The starting design is a small helical binder set against a gp53-like domain-containing protein from Dickeya. Its second helix lies across the target's strands, while its third and fourth helices reach neighbouring strands and the start of the target chain.

Target sequence: MNGYQVLPSGIIIQWGVGKTLAAGVINQTFPIVYPNNFFSVVITENNSVGWNYTGVTVYGQSNSTKEMLKGYGAFVRNGGSVEFSSDISYQFIAIGN

Starting design: SRKAKLEKARELLIKFLAYLKGDSDEEELIEAMAILQEIMQLMKQAGIPFPIAEGMKNPNMTFIEMLEPLLKKLEEEIKNS

The predicted pose of the binder on its target:
Amino acid sequence: MNGYQVLPSGIIIQWGVGKTLAAGVINQTFPIVYPNNFFSVVITENNSVGWNYTGVTVYGQSNSTKEMLKGYGAFVRNGGSVEFSSDISYQFIAIGN
Amino acid sequence: SRKAKLEKARELLIKFLAYLKGDSDEEELIEAMAILQEIMQLMKQAGIPFPIAEGMKNPNMTFIEMLEPLLKKLEEEIKNS
């Protein structure tokens, strides 16, 4: 499901999927707790059927910890409105040590 | 063009996998994450889903093993462009 791998360098890469909570909140527990530091994450859409015509999704991390990816996801509609809503699917890939 | 995006994505994926397989330090792997973001963006523009959800169907697979077949997929898509 969600997983992790220790790279030859000793850096730990962790990955998975999730959906936003109310108000677009991302509170995503990592598969394991980083022993030392969270460094960086890439978050992208998890849409296996491609885009429809209603908009795009955007994501960002904010105040993530060794235990948890934290941030927000939103749907940006044609016409420019931004919805921070629940159930927006994402994929993530994180690194740390 | 779609073909150009796919060719660039394949080139970057080779580099990204080399970072993961090598003895990269923290700074190098942070740089690799920017490369990964560009790969994801190029694949999205070419209509190819990134394979994390698909790879999660096999729990014995490492992250590198999930991504290596993507090189072959990109080669096939380039031929079909």

Nothing here is measured in a lab: every structure is predicted, and each effect is called from the computed interface. Each round makes one or more changes to the binder and compares the variant with the working design, the best so far.

## Round 1: L29M

To start with a basic question, what does L29M do to predicted affinity? It raises it, and the change is kept. In helix 2, leucine touches the target's L7 and I11; methionine trades L7 for I95. Its longer, flexible chain may fit this hydrophobic patch better. The binder's I64 also gains a backbone hydrogen bond to target Q5.

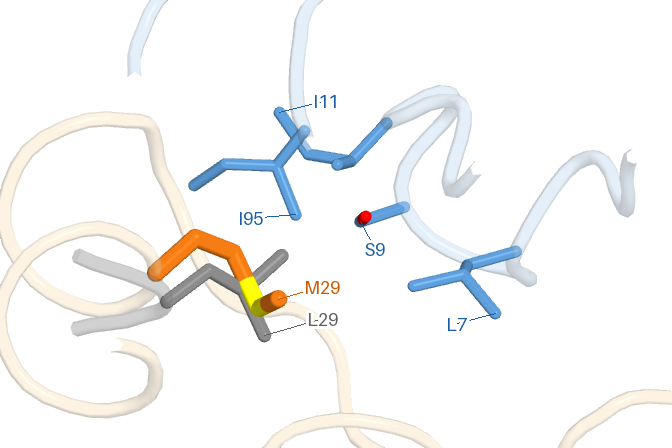
L29M near target L7, I11 and I95, with the old side chain gray, the new one orange and target residues blue. Throughout, dashed lines are the polar contacts of just the one model drawn; the text goes by what most predictions agree on, which may be fewer bonds.

## Round 2: L20K and F63W

If the binder carried L20K and F63W, would predicted binding get stronger? No, it would weaken sharply, with no reliable placement on the target. L20 in helix 1 grazes the target's L7, P8 and I13, while F63 in helix 4 rests against its I13, W15 and I93. Added charge, a larger ring or both may disrupt this nonpolar region.

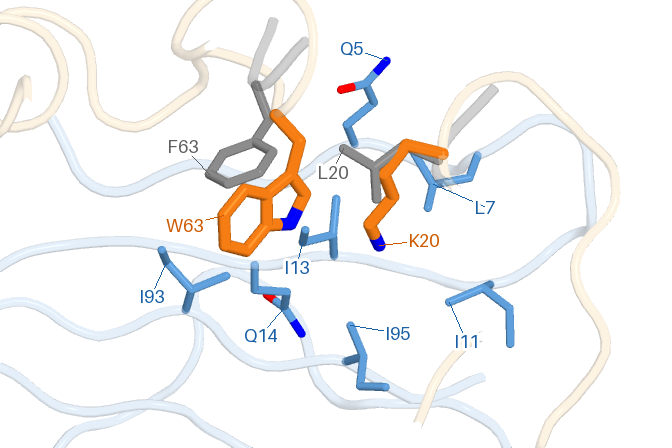
F63W and L20K laid onto the earlier pose, near target Q5, L7, I13 and I93.

## Round 3: K44R

Can you explain what K44R does to modelled binding? It leaves it about the same, so lysine stays. This helix 2 position keeps its salt bridge to target E45 while swapping contact with W51 for V56. Either positive side chain seems to serve.

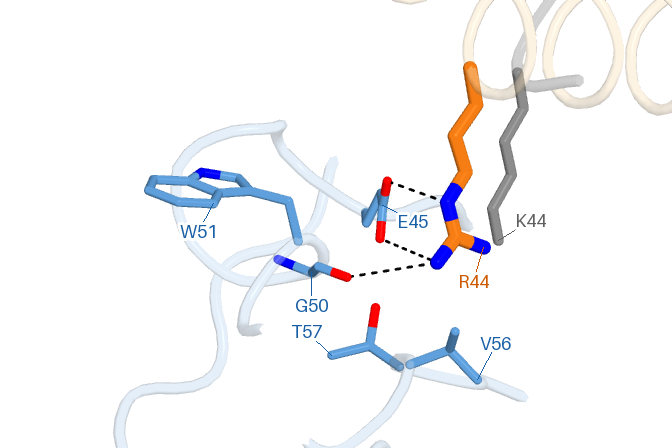
K44R beside target E45, W51 and V56.

## Round 4: L20E and K21R

Do L20E and K21R reduce predicted binding? Yes, they do. In helix 1, glutamate presses closer to the target's L7 and I13 than leucine did, and arginine loses lysine's faint contact with target P8. The binder's K44 also loses its salt bridge. A charge against hydrophobic residues may be costly, though the two changes cannot be separated.

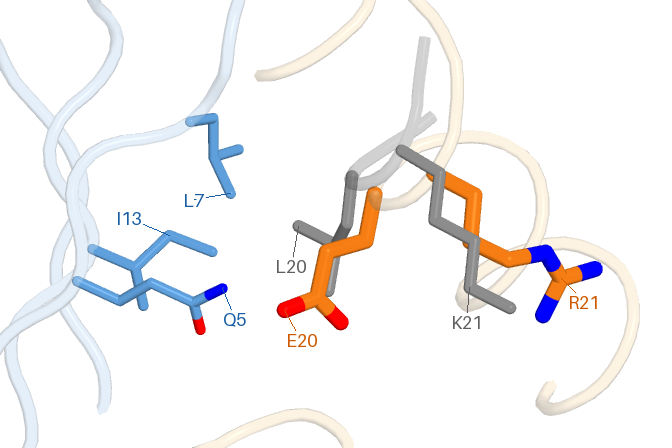
L20E and K21R with target Q5, L7 and I13.

## Round 5: S24L and E26V

In predicted binding, is the S24L and E26V variant an improvement or a regression? A regression. Loop residue 24 keeps its backbone hydrogen bond to target S9, and valine in helix 2 adds the target's I11 to the existing F39 contact. The binder's I64 loses its bond to target Q5, but the local contacts do not explain the decline.

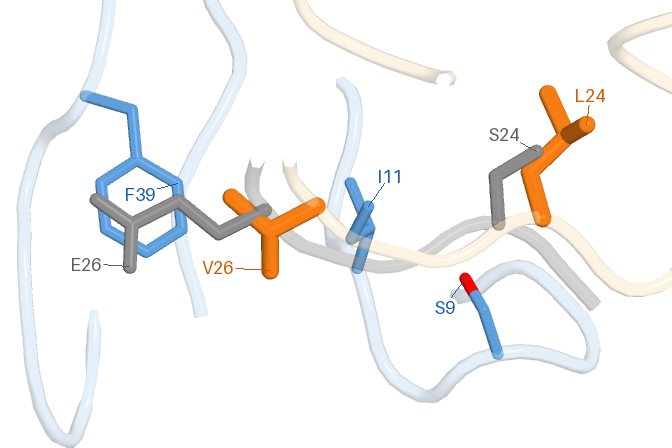
E26V and S24L near target S9, I11 and F39.

## Round 6: S24F

What does S24F do to computed affinity? It reduces it greatly. Serine's backbone hydrogen bond to target S9 disappears, and the ring only brushes the target's L7 and S9. Together with round 5, this suggests that the loop prefers a small, polar residue.

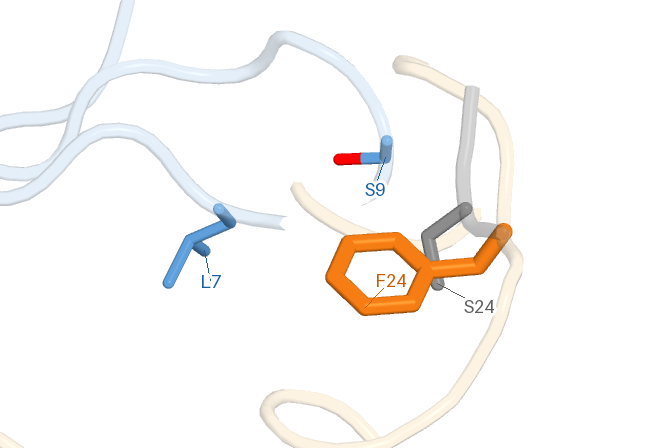
S24F beside target L7 and S9.

## Round 7: M33I and I64V

With M33I and I64V, would modelled binding get stronger? No, it would be much weaker. From helix 2, M33 spans the target's S40, V41, V42, I93 and I95; isoleucine reaches only I95. In helix 4, valine loses the backbone bond to target Q5. Methionine's lost reach is a plausible cause, though neither change is tested alone.

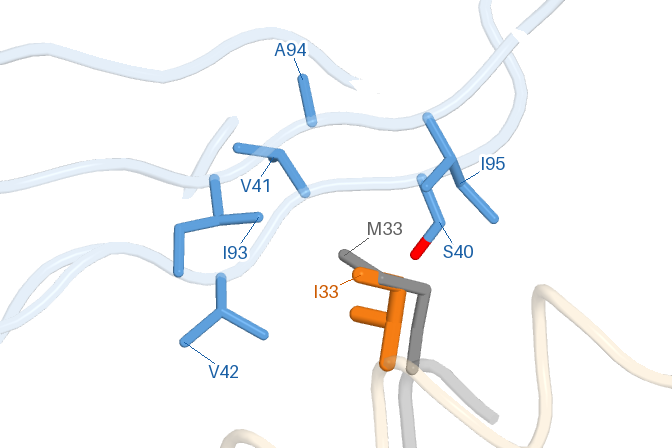
M33I facing target S40, V41, V42, I93 and I95.

## Round 8: N58F

How does N58F affect predicted binding? It leaves it essentially unchanged, and is not adopted in this round. Neither asparagine nor phenylalanine makes lasting contact with the target from this loop.

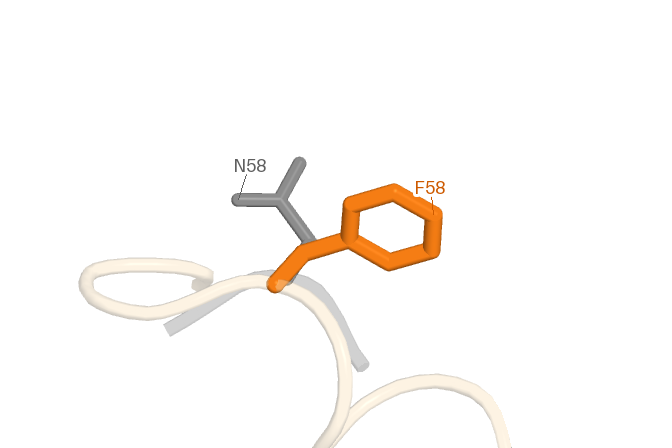
N58F, with no target residue near enough to draw.

## Round 9: M56I and N58F

Do M56I and N58F together reduce predicted binding? No, they increase it, and both are kept. In helix 3, isoleucine retains methionine's backbone hydrogen bond to target M1 and its contacts with M1 and V17, but lets go of N2 and G16. F58 still has no steady partner. Since N58F alone is neutral, M56I probably supplies the gain, perhaps because a compact, less flexible side chain settles more easily.

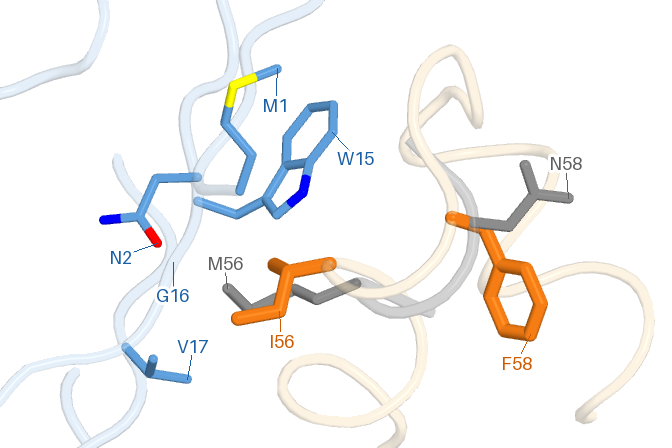
M56I and N58F with target M1, N2, G16 and V17.

## Round 10: M33S and F63Y

Is the variant with M33S and F63Y a predicted improvement or a regression? A severe regression, with no dependable bound structure. M33 and F63 both cover hydrophobic strand residues, including target I93. Serine removes most of one side chain and tyrosine adds a polar hydroxyl to the other, so either could undermine this core.

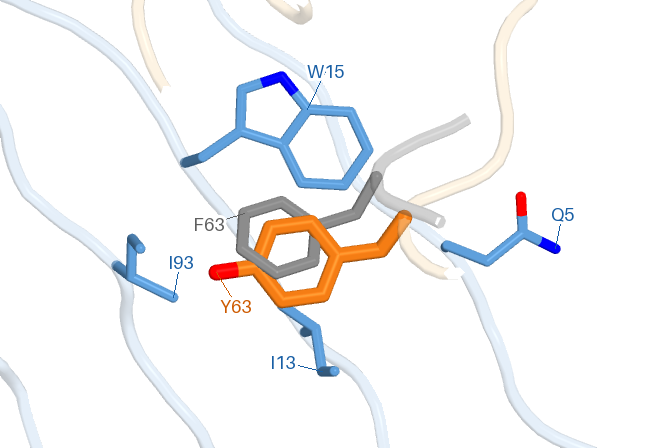
F63Y near target Q5, I13, W15 and I93.

## Round 11: I48M and A53S

What do I48M and A53S do to expected affinity? They lower it greatly. Loop position 48 has no steady target contact either way, and serine in helix 3 skims the target's V17, N46 and Q91 just as alanine does. The binder's I64 loses hold of target Q5, but the contacts leave so large a drop unexplained.

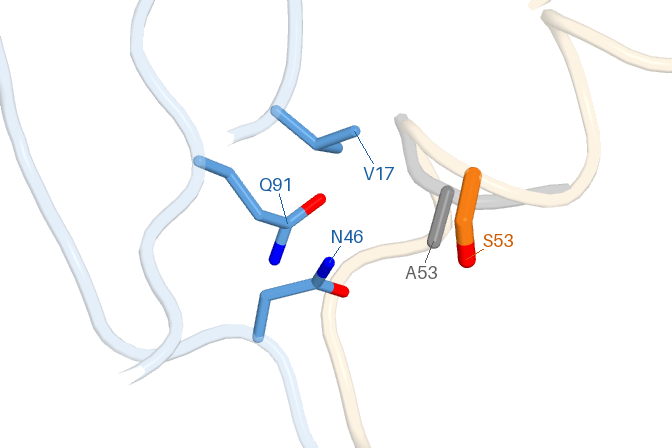
A53S near target V17, N46 and Q91.

## Round 12: P49V and F50L

Would P49V and F50L strengthen predicted binding? No, they would weaken it. In this loop, position 49 stays clear of the target, and position 50 only grazes its Q91 and I93, before and after. In helix 2, Q37 loses target V42 and M40 loses target I93. The rigid proline and the aromatic ring may help position that helix.

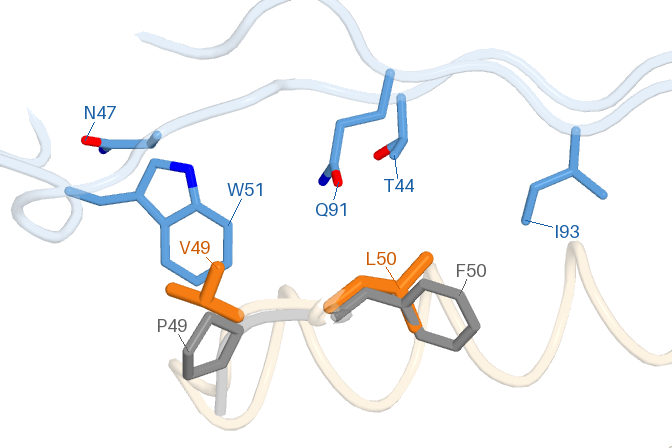
F50L and P49V near target T44, Q91 and I93.

## Round 13: M40F and F63D

What happens to modelled binding with M40F and F63D? It is badly impaired, and the binder shifts position. Phenylalanine in helix 2 adds target V42 to methionine's contacts with T44 and I93. Aspartate, however, loses F63's hold on the target's Q5, I13, W15 and I93. Replacing that ring with a short, charged group is the likelier cause, though it is not isolated.

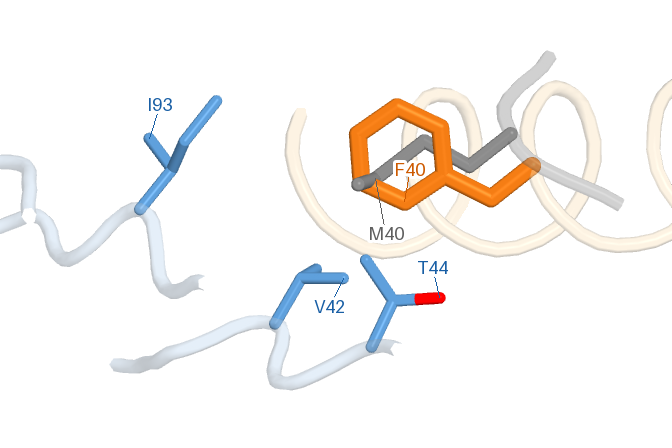
M40F against target V42, T44 and I93.

## Round 14: M40I and K44R

Do M40I and K44R reduce computed binding? No, they increase it, and both are carried forward. Isoleucine keeps target T44 but releases I93. Arginine lies against the target's E45 and W51, without lysine's salt bridge. The binder's L36 now reaches target V42, and F50 gains I93 and a backbone bond to Q91. Perhaps the shorter isoleucine lets its neighbours settle closer. K44R alone was neutral, but on an earlier design, so credit remains uncertain.

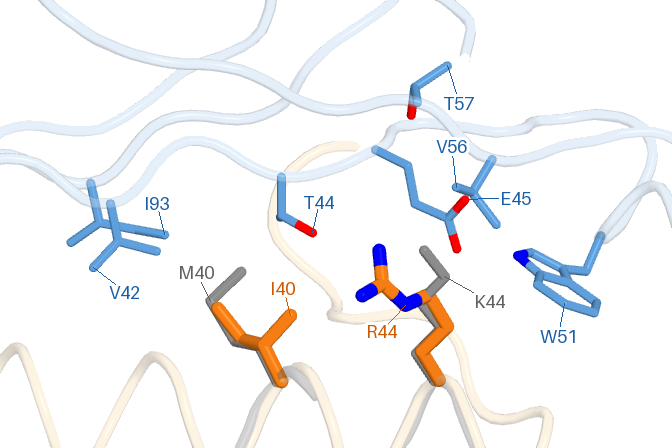
M40I and K44R with target V42, T44, E45, W51 and I93.

## Round 15: I52N

For predicted binding, is I52N an improvement or a regression? A large regression. From helix 3, isoleucine nestles against the target's W15, G16, Q91 and I93, with a backbone bond to Q91. Asparagine trades all this for a hydrogen bond to target N46, and the binder's F50 and I56 lose their backbone bonds too. This site appears to need a hydrophobic anchor.

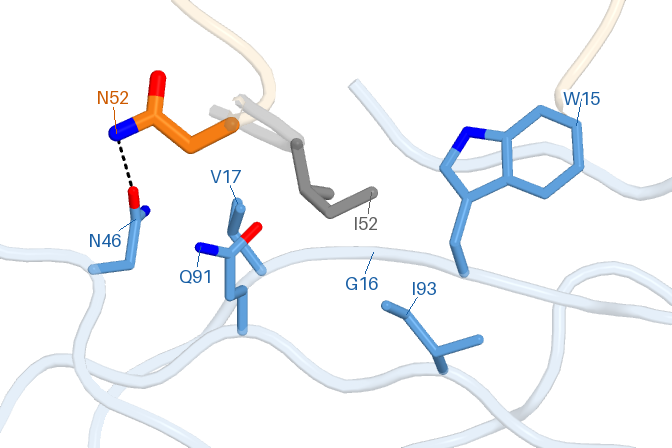
I52N among target W15, G16, N46, Q91 and I93.

## Round 16: N60Y

What does N60Y do to predicted affinity? It reduces it. Neither residue touches the target steadily, so the contacts offer no explanation. Asparagine may help shape this binder loop.

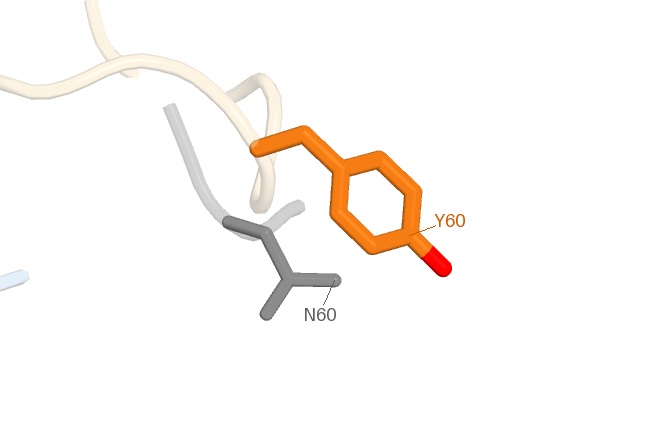
N60Y, with no target residue close enough to show.

## Round 17: L20K and E26M

If the binder carried L20K and E26M, would modelled binding get stronger? No, it would fall steeply. Methionine keeps glutamate's contact with target F39, and lysine, like leucine, only brushes the target's L7 and I13. Yet the binder shifts, pulling R44 off target E45 and F50 off target Q91 and I93. Every variant charged at position 20 fares worse, suggesting that it needs a nonpolar residue, although each carries a second change.

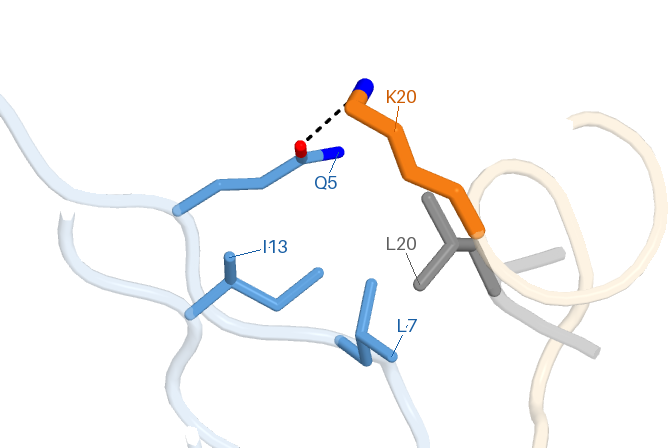
L20K near target Q5, L7 and I13.

## Round 18: A53L and E75D

Can you explain what A53L and E75D do to predicted binding? They impair it heavily. Leucine keeps alanine's backbone bond to target Q91 and gains W15 and I93, while the binder's I52 loses target W15 and G16. Position 75 in helix 4 has no steady target contact either way. Leucine seems to displace its neighbour.

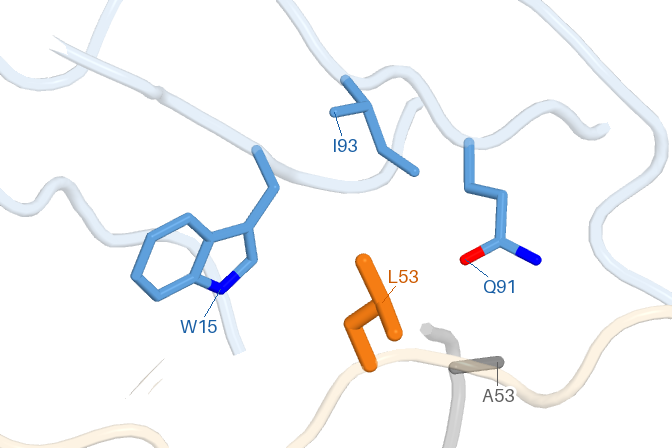
A53L near target W15, Q91 and I93, with the old binder laid onto the new pose.

## Round 19: A53L

Does A53L alone reduce predicted binding? Yes, greatly, so the damage does not require E75D. Leucine again reaches the target's W15 and I93, and the binder's I52 loses target W15, G16 and its bond to Q91. The new contacts apparently cannot make up for dislodging that anchor.

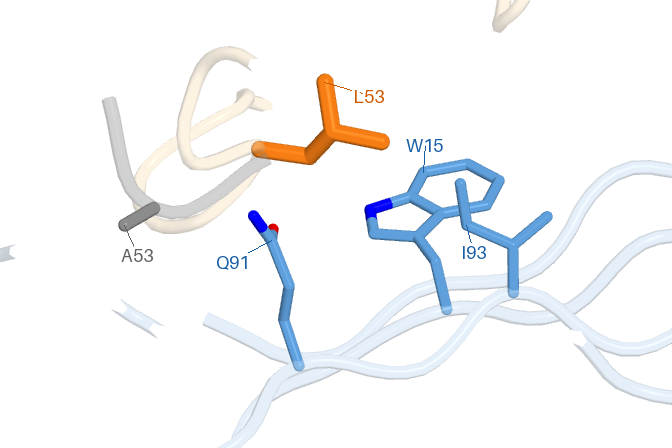
A53L alone beside target W15, Q91 and I93, with the old binder superposed on the new pose.

## The final design

The best design is the one from round 14, carrying L29M, M40I, K44R, M56I and N58F. It is predicted to bind far better than the start, with a confidently modelled interface.

Final sequence: SRKAKLEKARELLIKFLAYLKGDSDEEEMIEAMAILQEIIQLMRQAGIPFPIAEGIKFPNMTFIEMLEPLLKKLEEEIKNS

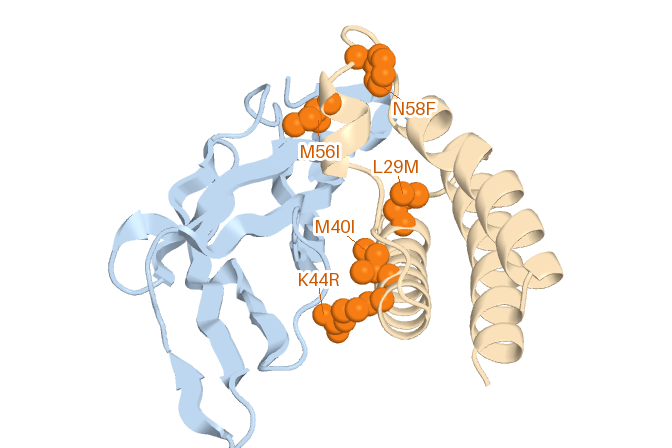
The final complex, with the target pale blue, the binder pale orange and side chains that differ from the start as orange spheres.

## What this target wants

The predictions favor hydrophobic cover across the target's strands. On the binder, that means flexible methionines at 29 and 33, reaching target I11, V42, I93 and I95 between them, with I52 and F63 against target W15 and I93. Compact isoleucine suits position 56 and, alongside R44, position 40. Either lysine or arginine serves beside target E45. Backbone hydrogen bonds to target Q5, Q91 and M1 accompany this packing.

The predictions disfavor a polar residue at binder position 52 and bulk at 24 or 53, where serine and alanine respectively fare best. Less certainly, since the evidence comes from paired changes, they argue against charge at 20, shortening M33 and replacing F63. They also favor leaving N60 and the P49–F50 loop alone, as even residues with little target contact can matter.